The binder covered a surface made mostly of strands, where exposed valines and phenylalanines lay among acidic residues and were bordered by loops. This surface belonged to a glyoxalase-like domain-containing protein from Streptomyces, of which the sequence used may represent a single domain. The binder was a 118-residue nanobody, numbered sequentially along its chain rather than by an antibody scheme. All structures and outcomes were computed, so each verdict on binding is a prediction from a modelled interface, not a measurement.

Target sequence: MSATSPAAPAPAAVQPVIVTPDLDRLQAFYSGLVGAEEFTRVPEEGPAFFVGLRIGGSELGIVVDQNLKCSPG

Starting nanobody: QVQLVESGGGLVQPGGSLRLSCAASGFTFSNSLMNWYRQVPGQGLEWVTSIFNDTLIYYADSVKGRFTVSRDNPKSTVSLQMNSLKPEDTGVYYCMAIVFEGRFQKHWGQGTQVTVSS

Backbone model:
């Protein structure tokens, strides 16, 4: 099952990437709720602005919008 | 086939400028996170900057205020303007794409050498 086919992806715009003011909080939410596992992050060291999560056969991106965090906190 | 081709590297004196370019093909460019990394002698691979779109742009602290990343979606290119270059900026600069088509895909270019030396 792992090598093939046909979870046919929709056109390139289908892969979800969620924009959030707080990446760590949202990642912890998905990890706790549905067991999402990180498979990549950018940057690899220090605070990340992007993470890729895997949930079974599905993948989800999270990106931080620093403009949503323009106030302290 | 996905291809990323860097260009614009060279030898420059401290305080100088260079502009790197990365030409992309084989994927829908607007559906990607574009990244610059560098391999600095003796320090491993270091993240430099990333651009998601015109408003989501990220820089390493070591390059903020000196480097500017931009993307041109119609031309499928990402550029890195590097100003006020220092010897510690010396390294091989790689373009990397995280592509959001089907499963997430990560692709690397072959790199372009930047040397900052007197």
């Amino acid at each position: 099952m792992s090598a093939t086919s046909p979870a046919a992806p929709a056109p390139a715009a289908v892969q979800p990437v969620i924009v959030t003011p707080d990446l760590d909080r949202l990642q912890a939410f998905y990890s706790g709720l549905v067991g999402a596992e990180e498979f990549t992050r950018v940057p690899e060291e220090g605070p990340a602005f992007f993470v890729g999560l895997r949930i079974g056969g599905s993948e989800l991106g999270i990106v931080v919008d620093q403009n949503l965090k323009c106030s302290p906190g | 086939q996905v291809q990323l081709v860097e260009s614009g590297g060279g030898l420059v004196q401290p305080g100088g400028s260079l502009r790197l370019s990365c030409a992309a093909s084989g994927f829908t460019f607007s559906n990607s996170l574009m990244n610059w990394y560098r391999q600095v002698p003796g320090q491993g691979l270091e993240w430099v900057t990333s651009i998601f779109n015109d408003t989501l742009i990220y820089y390493a602290d070591s390059v903020k205020g000196r480097f500017t990343v931009s993307r041109d979606n119609p031309k499928s290119t990402v550029s890195l303007q590097m100003n006020s270059l220092k010897p510690e900026d010396t390294g091989v600069y790689y373009c990397m794409a995280i592509v959001f088509e089907g499963r997430f895909q990560k692709h690397w270019g072959q790199g372009t050498q930047v040397t900052v030396s007197s």

The nanobody began with its three binding loops, CDR1 to CDR3, against the target, alongside framework residues Y37 and W47. Each trial altered the best design so far, called the working design, and was compared with it.

## Trial 1: F52Y/L56I

In the binder's CDR2, F52 lay against the target's V17 and V63, and L56 against D65. With F52Y/L56I the modelled interaction got stronger, and this became the working design. Y52 kept both valines, while I56 also reached V63. The binder's F104 gained target P16 and V17, although Y58 and F100 each lost a valine contact. Closer nonpolar packing may explain the gain, but neither change was tested alone.

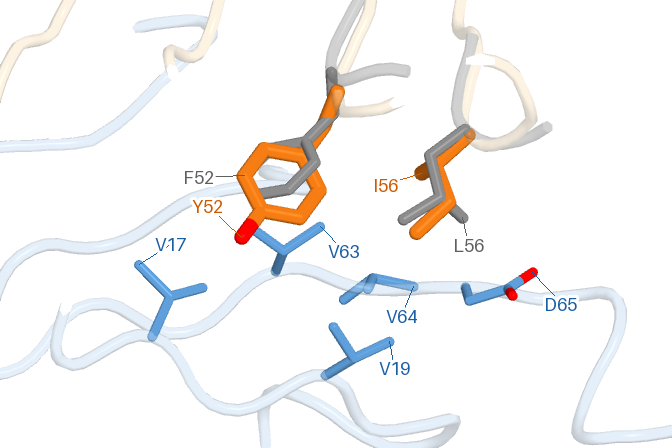
F52Y/L56I beside target V17, V63 and D65, with old side chains in gray, new ones in orange and target residues in blue. Dashes in these pictures mark polar contacts in a single prediction; the text counts only contacts that most of the models share.

## Trial 2: Y52E/F104Y

Binder Y52 rested on the target's valine pair. F104, in CDR3, sat among target P16, V17, F39, F50, E59, L60 and G61, with its backbone hydrogen-bonded to E59. Y52E/F104Y was predicted to be damaging. E52 only grazed target Q15, while Y104 hydrogen-bonded to the P16 backbone but lost V17 and F50. The added polar bond apparently did not repay the lost hydrophobic contact.

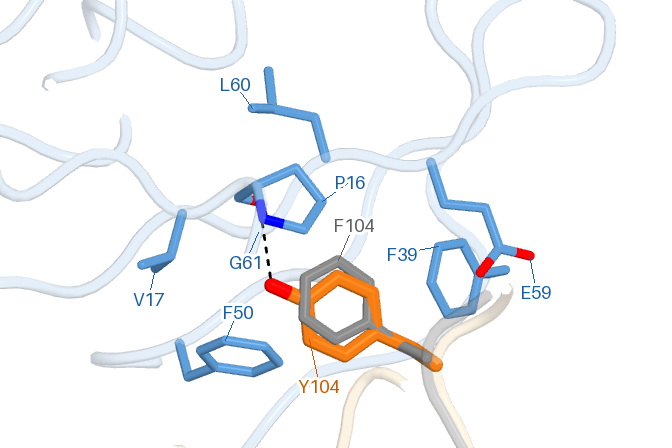
F104Y among target P16, V17, F39, F50 and E59.

## Trial 3: F100G/F104V

F100G/F104V removed two CDR3 rings: F100, which lay on target Q15 and P16, and the closely surrounded F104. The modelled interaction weakened. G100 barely reached the target, and V104 touched Q15, F39 and F50 but no longer P16, V17, L60 or G61. The backbone bond to E59 survived, suggesting that side-chain bulk mattered at one or both positions.

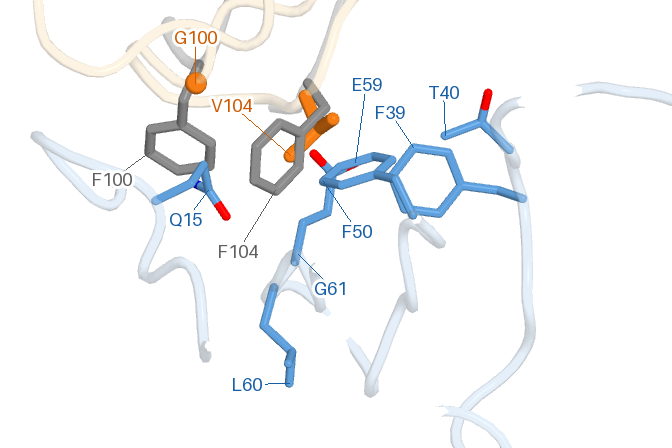
F100G/F104V near target Q15, F39, F50 and E59.

## Trial 4: L33Y/R103L

Binder L33, in CDR1, touched target F49 and F50. R103, in CDR3, formed a salt bridge with target E59, though it also lay near the like-charged R54. L33Y/R103L was expected to hurt binding. Y33 met V42, F50 and V63 but left F49, as did binder S50, and L103 touched E59 without pairing with its charge. Either the missing salt bridge or the disturbed packing could have been responsible.

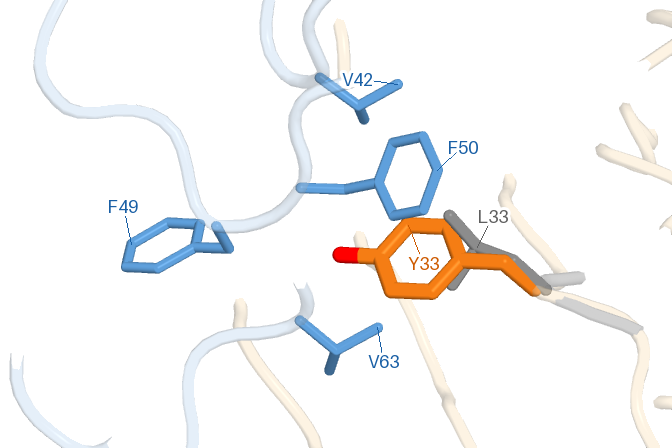
L33Y with target V42, F49, F50 and V63.

## Trial 5: Y52V/I98W

Y52V/I98W replaced the ring over target V17 and V63, together with a CDR3 isoleucine that rested on target F50. The modelled interaction became much weaker. V52 scarcely touched V63, and W98 lay against F39 and T40 instead of F50. Binder F104 also lost F50, and K106 lost its hydrogen bond to T40. Valine was probably too short, and tryptophan may have crowded its neighbours.

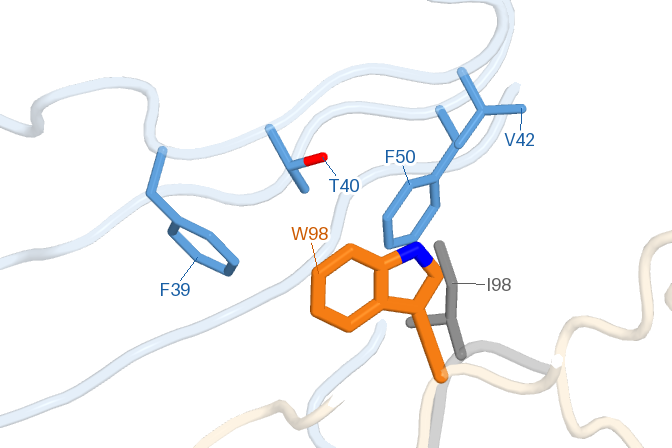
I98W with target F39, T40, V42 and F50.

## Trial 6: S50Y/F104D

Binder S50, in CDR2, touched target F49, while F104 occupied its largely nonpolar site. S50Y/F104D weakened the predicted interaction. Y50 reached V42, F49 and F50 and hydrogen-bonded to the F49 backbone, but D104 made no stable contact. A carboxylate plausibly suited neither the hydrophobic residues there nor the nearby target E59.

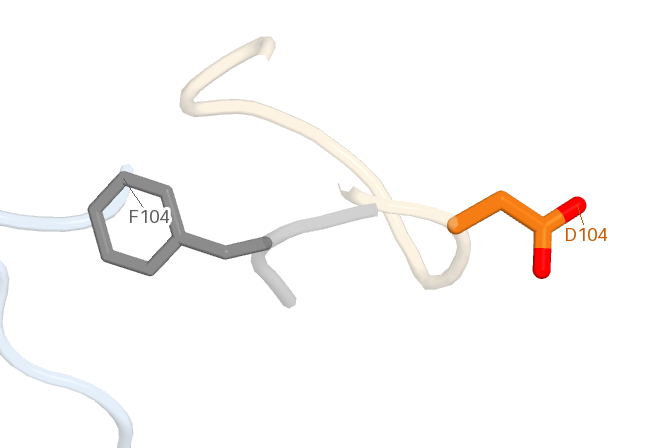
F104D, with the old binder superimposed on the new pose and no target residue close enough to draw.

## Trial 7: I56R/K106Y

Binder I56 lay against target V63 and D65, and K106, in CDR3, hydrogen-bonded to target T40. I56R/K106Y was predicted to be severely damaging. The nanobody could not be placed with confidence, so there were no reliable contacts to explain the result.

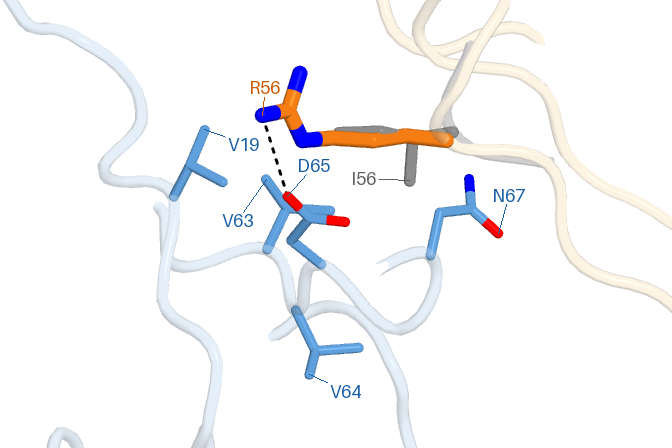
I56R near target V19, V63 and D65.

## Trial 8: Y52W/I56N

Y52W/I56N altered the CDR2 pair that covered target V17, V63 and D65. It was expected to hurt binding considerably. W52 retained both valines, whereas N56 hydrogen-bonded to D65 and left V63. Binder Y58 also lost its packing on target V64, and F104 lost P16. Position 56 may have needed a nonpolar side chain, although the larger ring at 52 could also have disturbed the fit.

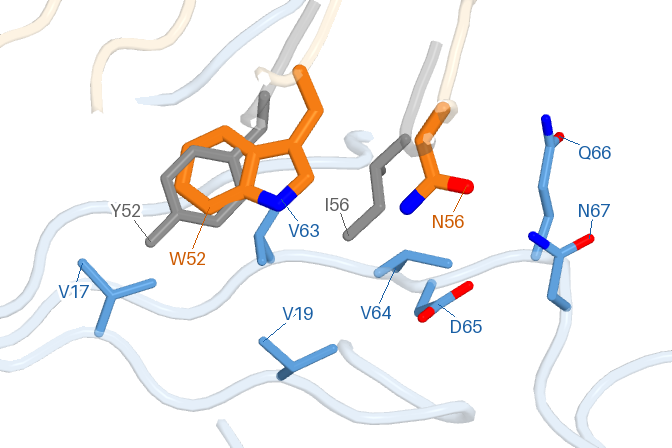
Y52W/I56N beside target V17, V63, V64 and D65.

## Trial 9: F100R/K106Y

In CDR3, F100 lay on target Q15 and P16, and K106 bonded to T40. After F100R/K106Y, the modelled interaction was far weaker. R100 touched Q15 and V17 and hydrogen-bonded to the Q15 backbone, while Y106 both bonded to and rested on T40. These contacts did not explain so large a loss, though K106Y had now appeared in two strongly unfavourable pairs.

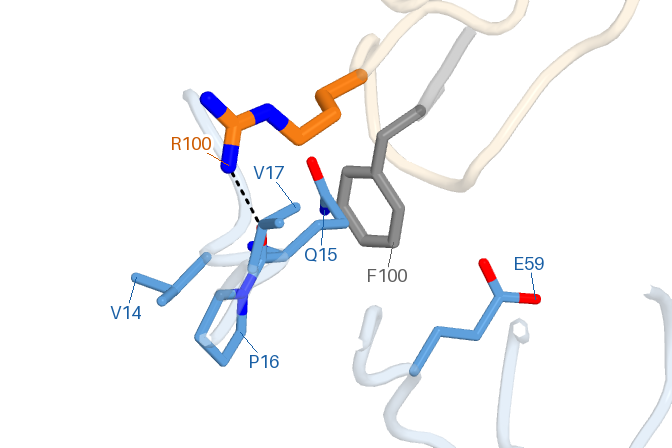
F100R near target Q15, P16 and V17.

## Trial 10: S50H/Y58G

Binder S50 touched target F49. Y58, also in CDR2, lay on F49 and V64 and hydrogen-bonded to the V64 backbone. S50H/Y58G was predicted to be tolerated, with no clear gain, and was not carried forward. H50 kept F49, while G58 had no lasting contact. The tyrosine therefore seemed dispensable, unless the histidine compensated for it.

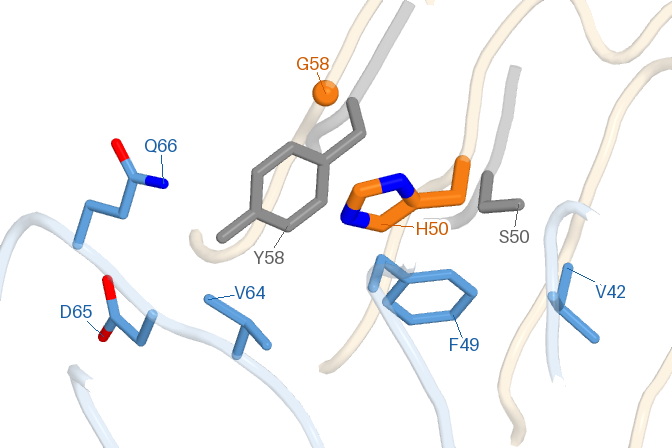
S50H/Y58G near target V42, F49 and V64.

## Trial 11: Y52I/I56T

Y52I/I56T put smaller, branched side chains where the binder covered target V17, V63 and D65. The predicted interaction weakened sharply. I52 held V63 but not V17, and T56 only brushed V64 and D65. Hydrophobicity alone may have been insufficient at position 52, and threonine probably offered too little nonpolar surface at 56.

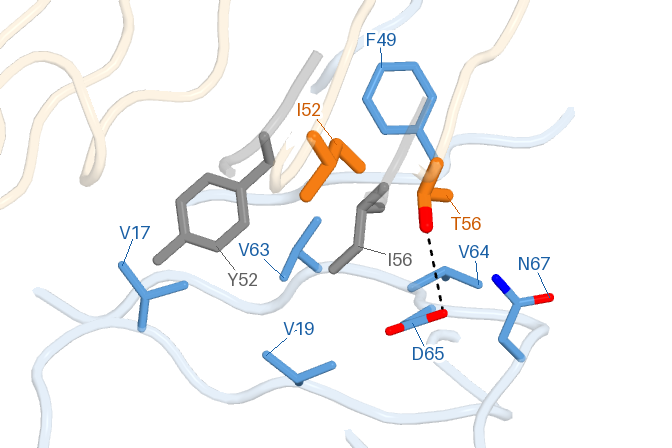
Y52I/I56T near target V17, V63, V64 and D65.

## Trial 12: Y52T/I98F

Binder Y52 spanned target V17 and V63, and I98 touched target F50. Y52T/I98F was expected to do substantial harm. The pose shifted, leaving T52 barely in reach of F49 and F98 against V42 and F50. CDR3 gained contacts with Q15 and V17, but binder L33, I56 and Y58 lost F50, V63 and V64, respectively. As in trial 5, shrinking 52 while enlarging 98 seemed to unsettle the surrounding packing.

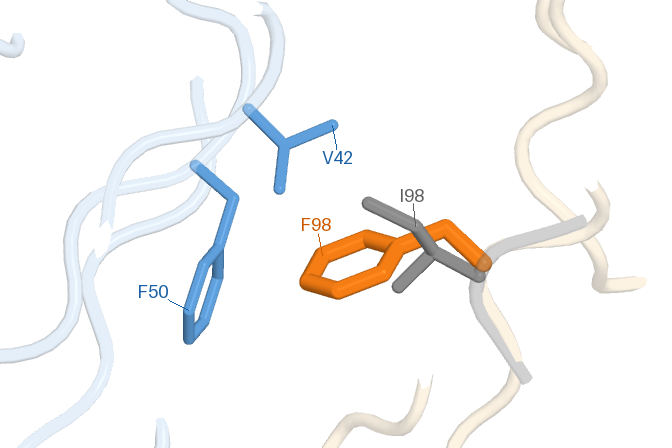
I98F with target V42 and F50, the old binder superimposed on the new pose.

## Trial 13: F100P/F104N

F100P/F104N replaced the CDR3 rings that covered target Q15, P16 and the site between V17 and F39. The pair was predicted to be damaging. P100 just grazed V17, and N104 kept only F39, losing the backbone bond to E59. A small polar side chain presumably left that site underfilled, and proline may have constrained the loop.

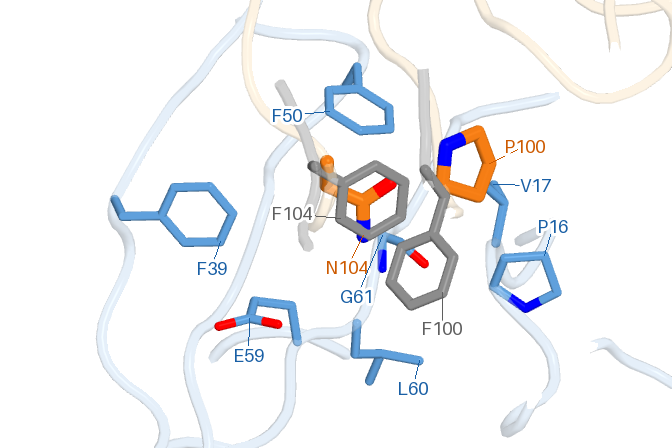
F100P/F104N near target P16, V17, F39 and E59.

## Trial 14: N31I/Y58G

Binder N31, in CDR1, barely reached target Q15, while Y58 lay on F49 and V64 and bonded to the V64 backbone. N31I/Y58G was predicted to be advantageous and became the working design. I31 rested on Q15 and hydrogen-bonded to it through its own backbone. G58 hardly touched F49 and binder W47 lost it, but Y52 and I56 now met that ring. Both the firmer CDR1 contact and the repacking of CDR2 may have contributed.

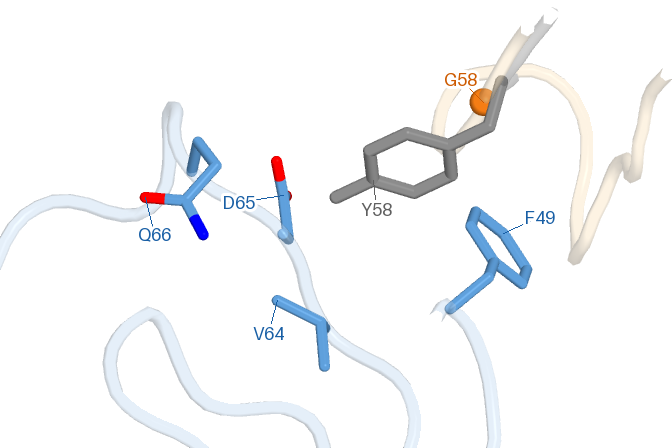
Y58G near target F49, V64 and D65.

## Trial 15: D54G/I57S

In CDR2, D54 had no steady contact with the target, and I57 only brushed F49. D54G/I57S left the modelled interaction about the same and was not kept. G54 stayed clear of the target, S57 touched F49, and binder T55 gained F49 and a hydrogen bond to D65. I56, however, lost V19, F49 and V63, so gains and losses may have cancelled.

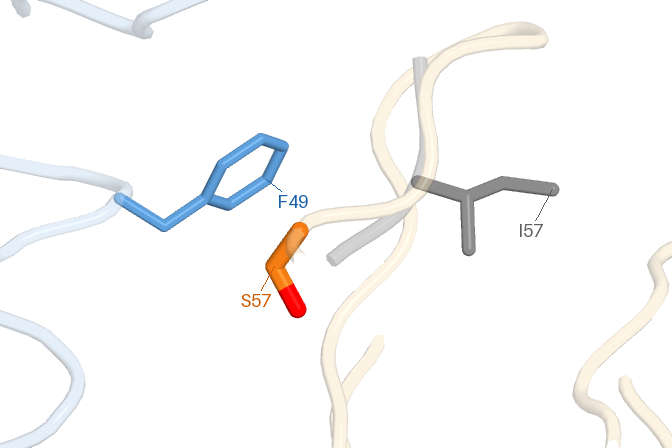
I57S beside target F49.

## Trial 16: S50W/I56F

Binder S50 touched target F49, and I56 now lay among V19, F49, V63 and D65. With S50W/I56F the modelled interaction got much weaker. W50 contacted F49 and V63, F56 kept only V19 and D65, and binder Y52 lost F49. The two added rings were probably too bulky for this part of the interface.

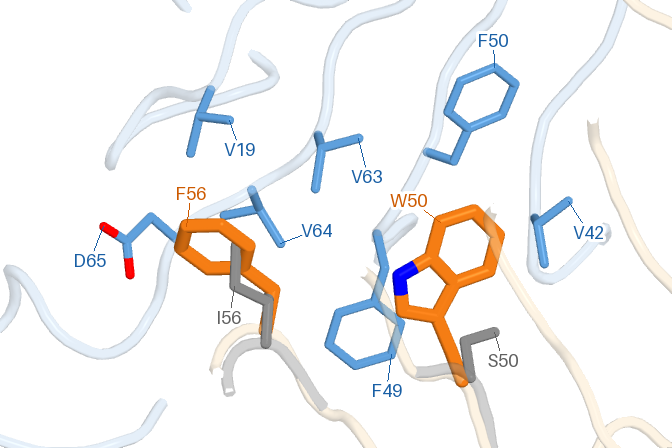
S50W/I56F among target V19, F49, V63 and D65.

## Trial 17: I31T/D54G

Binder I31 rested on target Q15 and bonded to it through the backbone, while D54 made no lasting contact. I31T/D54G was predicted to be neutral, and the working design stayed as it was. T31 also touched and hydrogen-bonded to Q15, and G54 again made no steady contact. Position 31 thus seemed to accept either of these branched side chains.

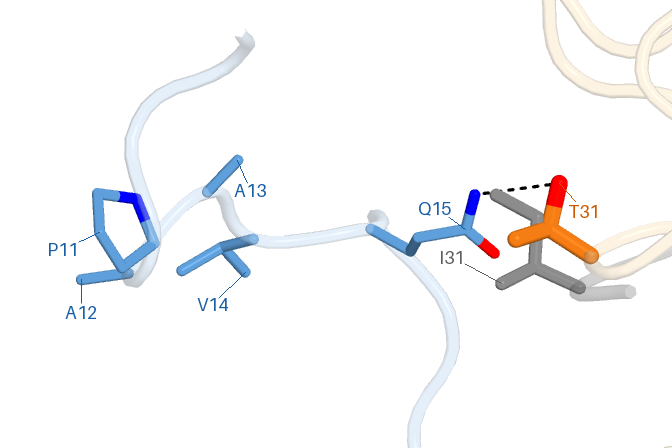
I31T beside target V14 and Q15.

## The final design

The best design was that of trial 14, carrying N31I/F52Y/L56I/Y58G. Its predicted interaction was far stronger than that of the starting nanobody, and its interface was modelled with moderate confidence.

Final nanobody: QVQLVESGGGLVQPGGSLRLSCAASGFTFSISLMNWYRQVPGQGLEWVTSIYNDTIIGYADSVKGRFTVSRDNPKSTVSLQMNSLKPEDTGVYYCMAIVFEGRFQKHWGQGTQVTVSS

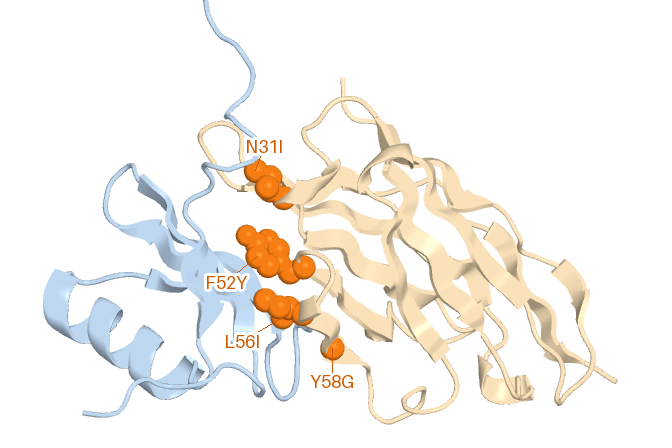
The final complex, with the target in pale blue, the binder in pale orange and side chains that differ from the start as orange spheres.

## What the predictions favoured

Because changes came in pairs, preferences at single positions remained inferences. The predictions favoured well-fitted hydrophobic side chains on two neighbouring patches. On one, binder Y52 and I56 covered target V17, V19, F49, V63 and D65, suggesting a tyrosine-sized ring at 52 and a branched aliphatic residue at 56. On the other, binder F104 filled the site lined by target P16, V17, F39, F50 and L60, and every pair that replaced it was predicted to hurt. Binder L33 and I98 on target F50, and F100 on Q15 and P16, were likewise best retained.

At the margins, the favoured design kept binder Y37 bonded to target E44, R103 paired with E59 and K106 bonded to T40. Isoleucine or threonine at binder position 31 suited target Q15, while glycine was acceptable at 54 and 58. The predictions argued against small or charged residues at 52, polar ones at 56 and 104, large rings at 33, 50, 56 and 98, and tyrosine at 106. Above all, they disfavoured giving up hydrophobic packing in exchange for a new hydrogen bond.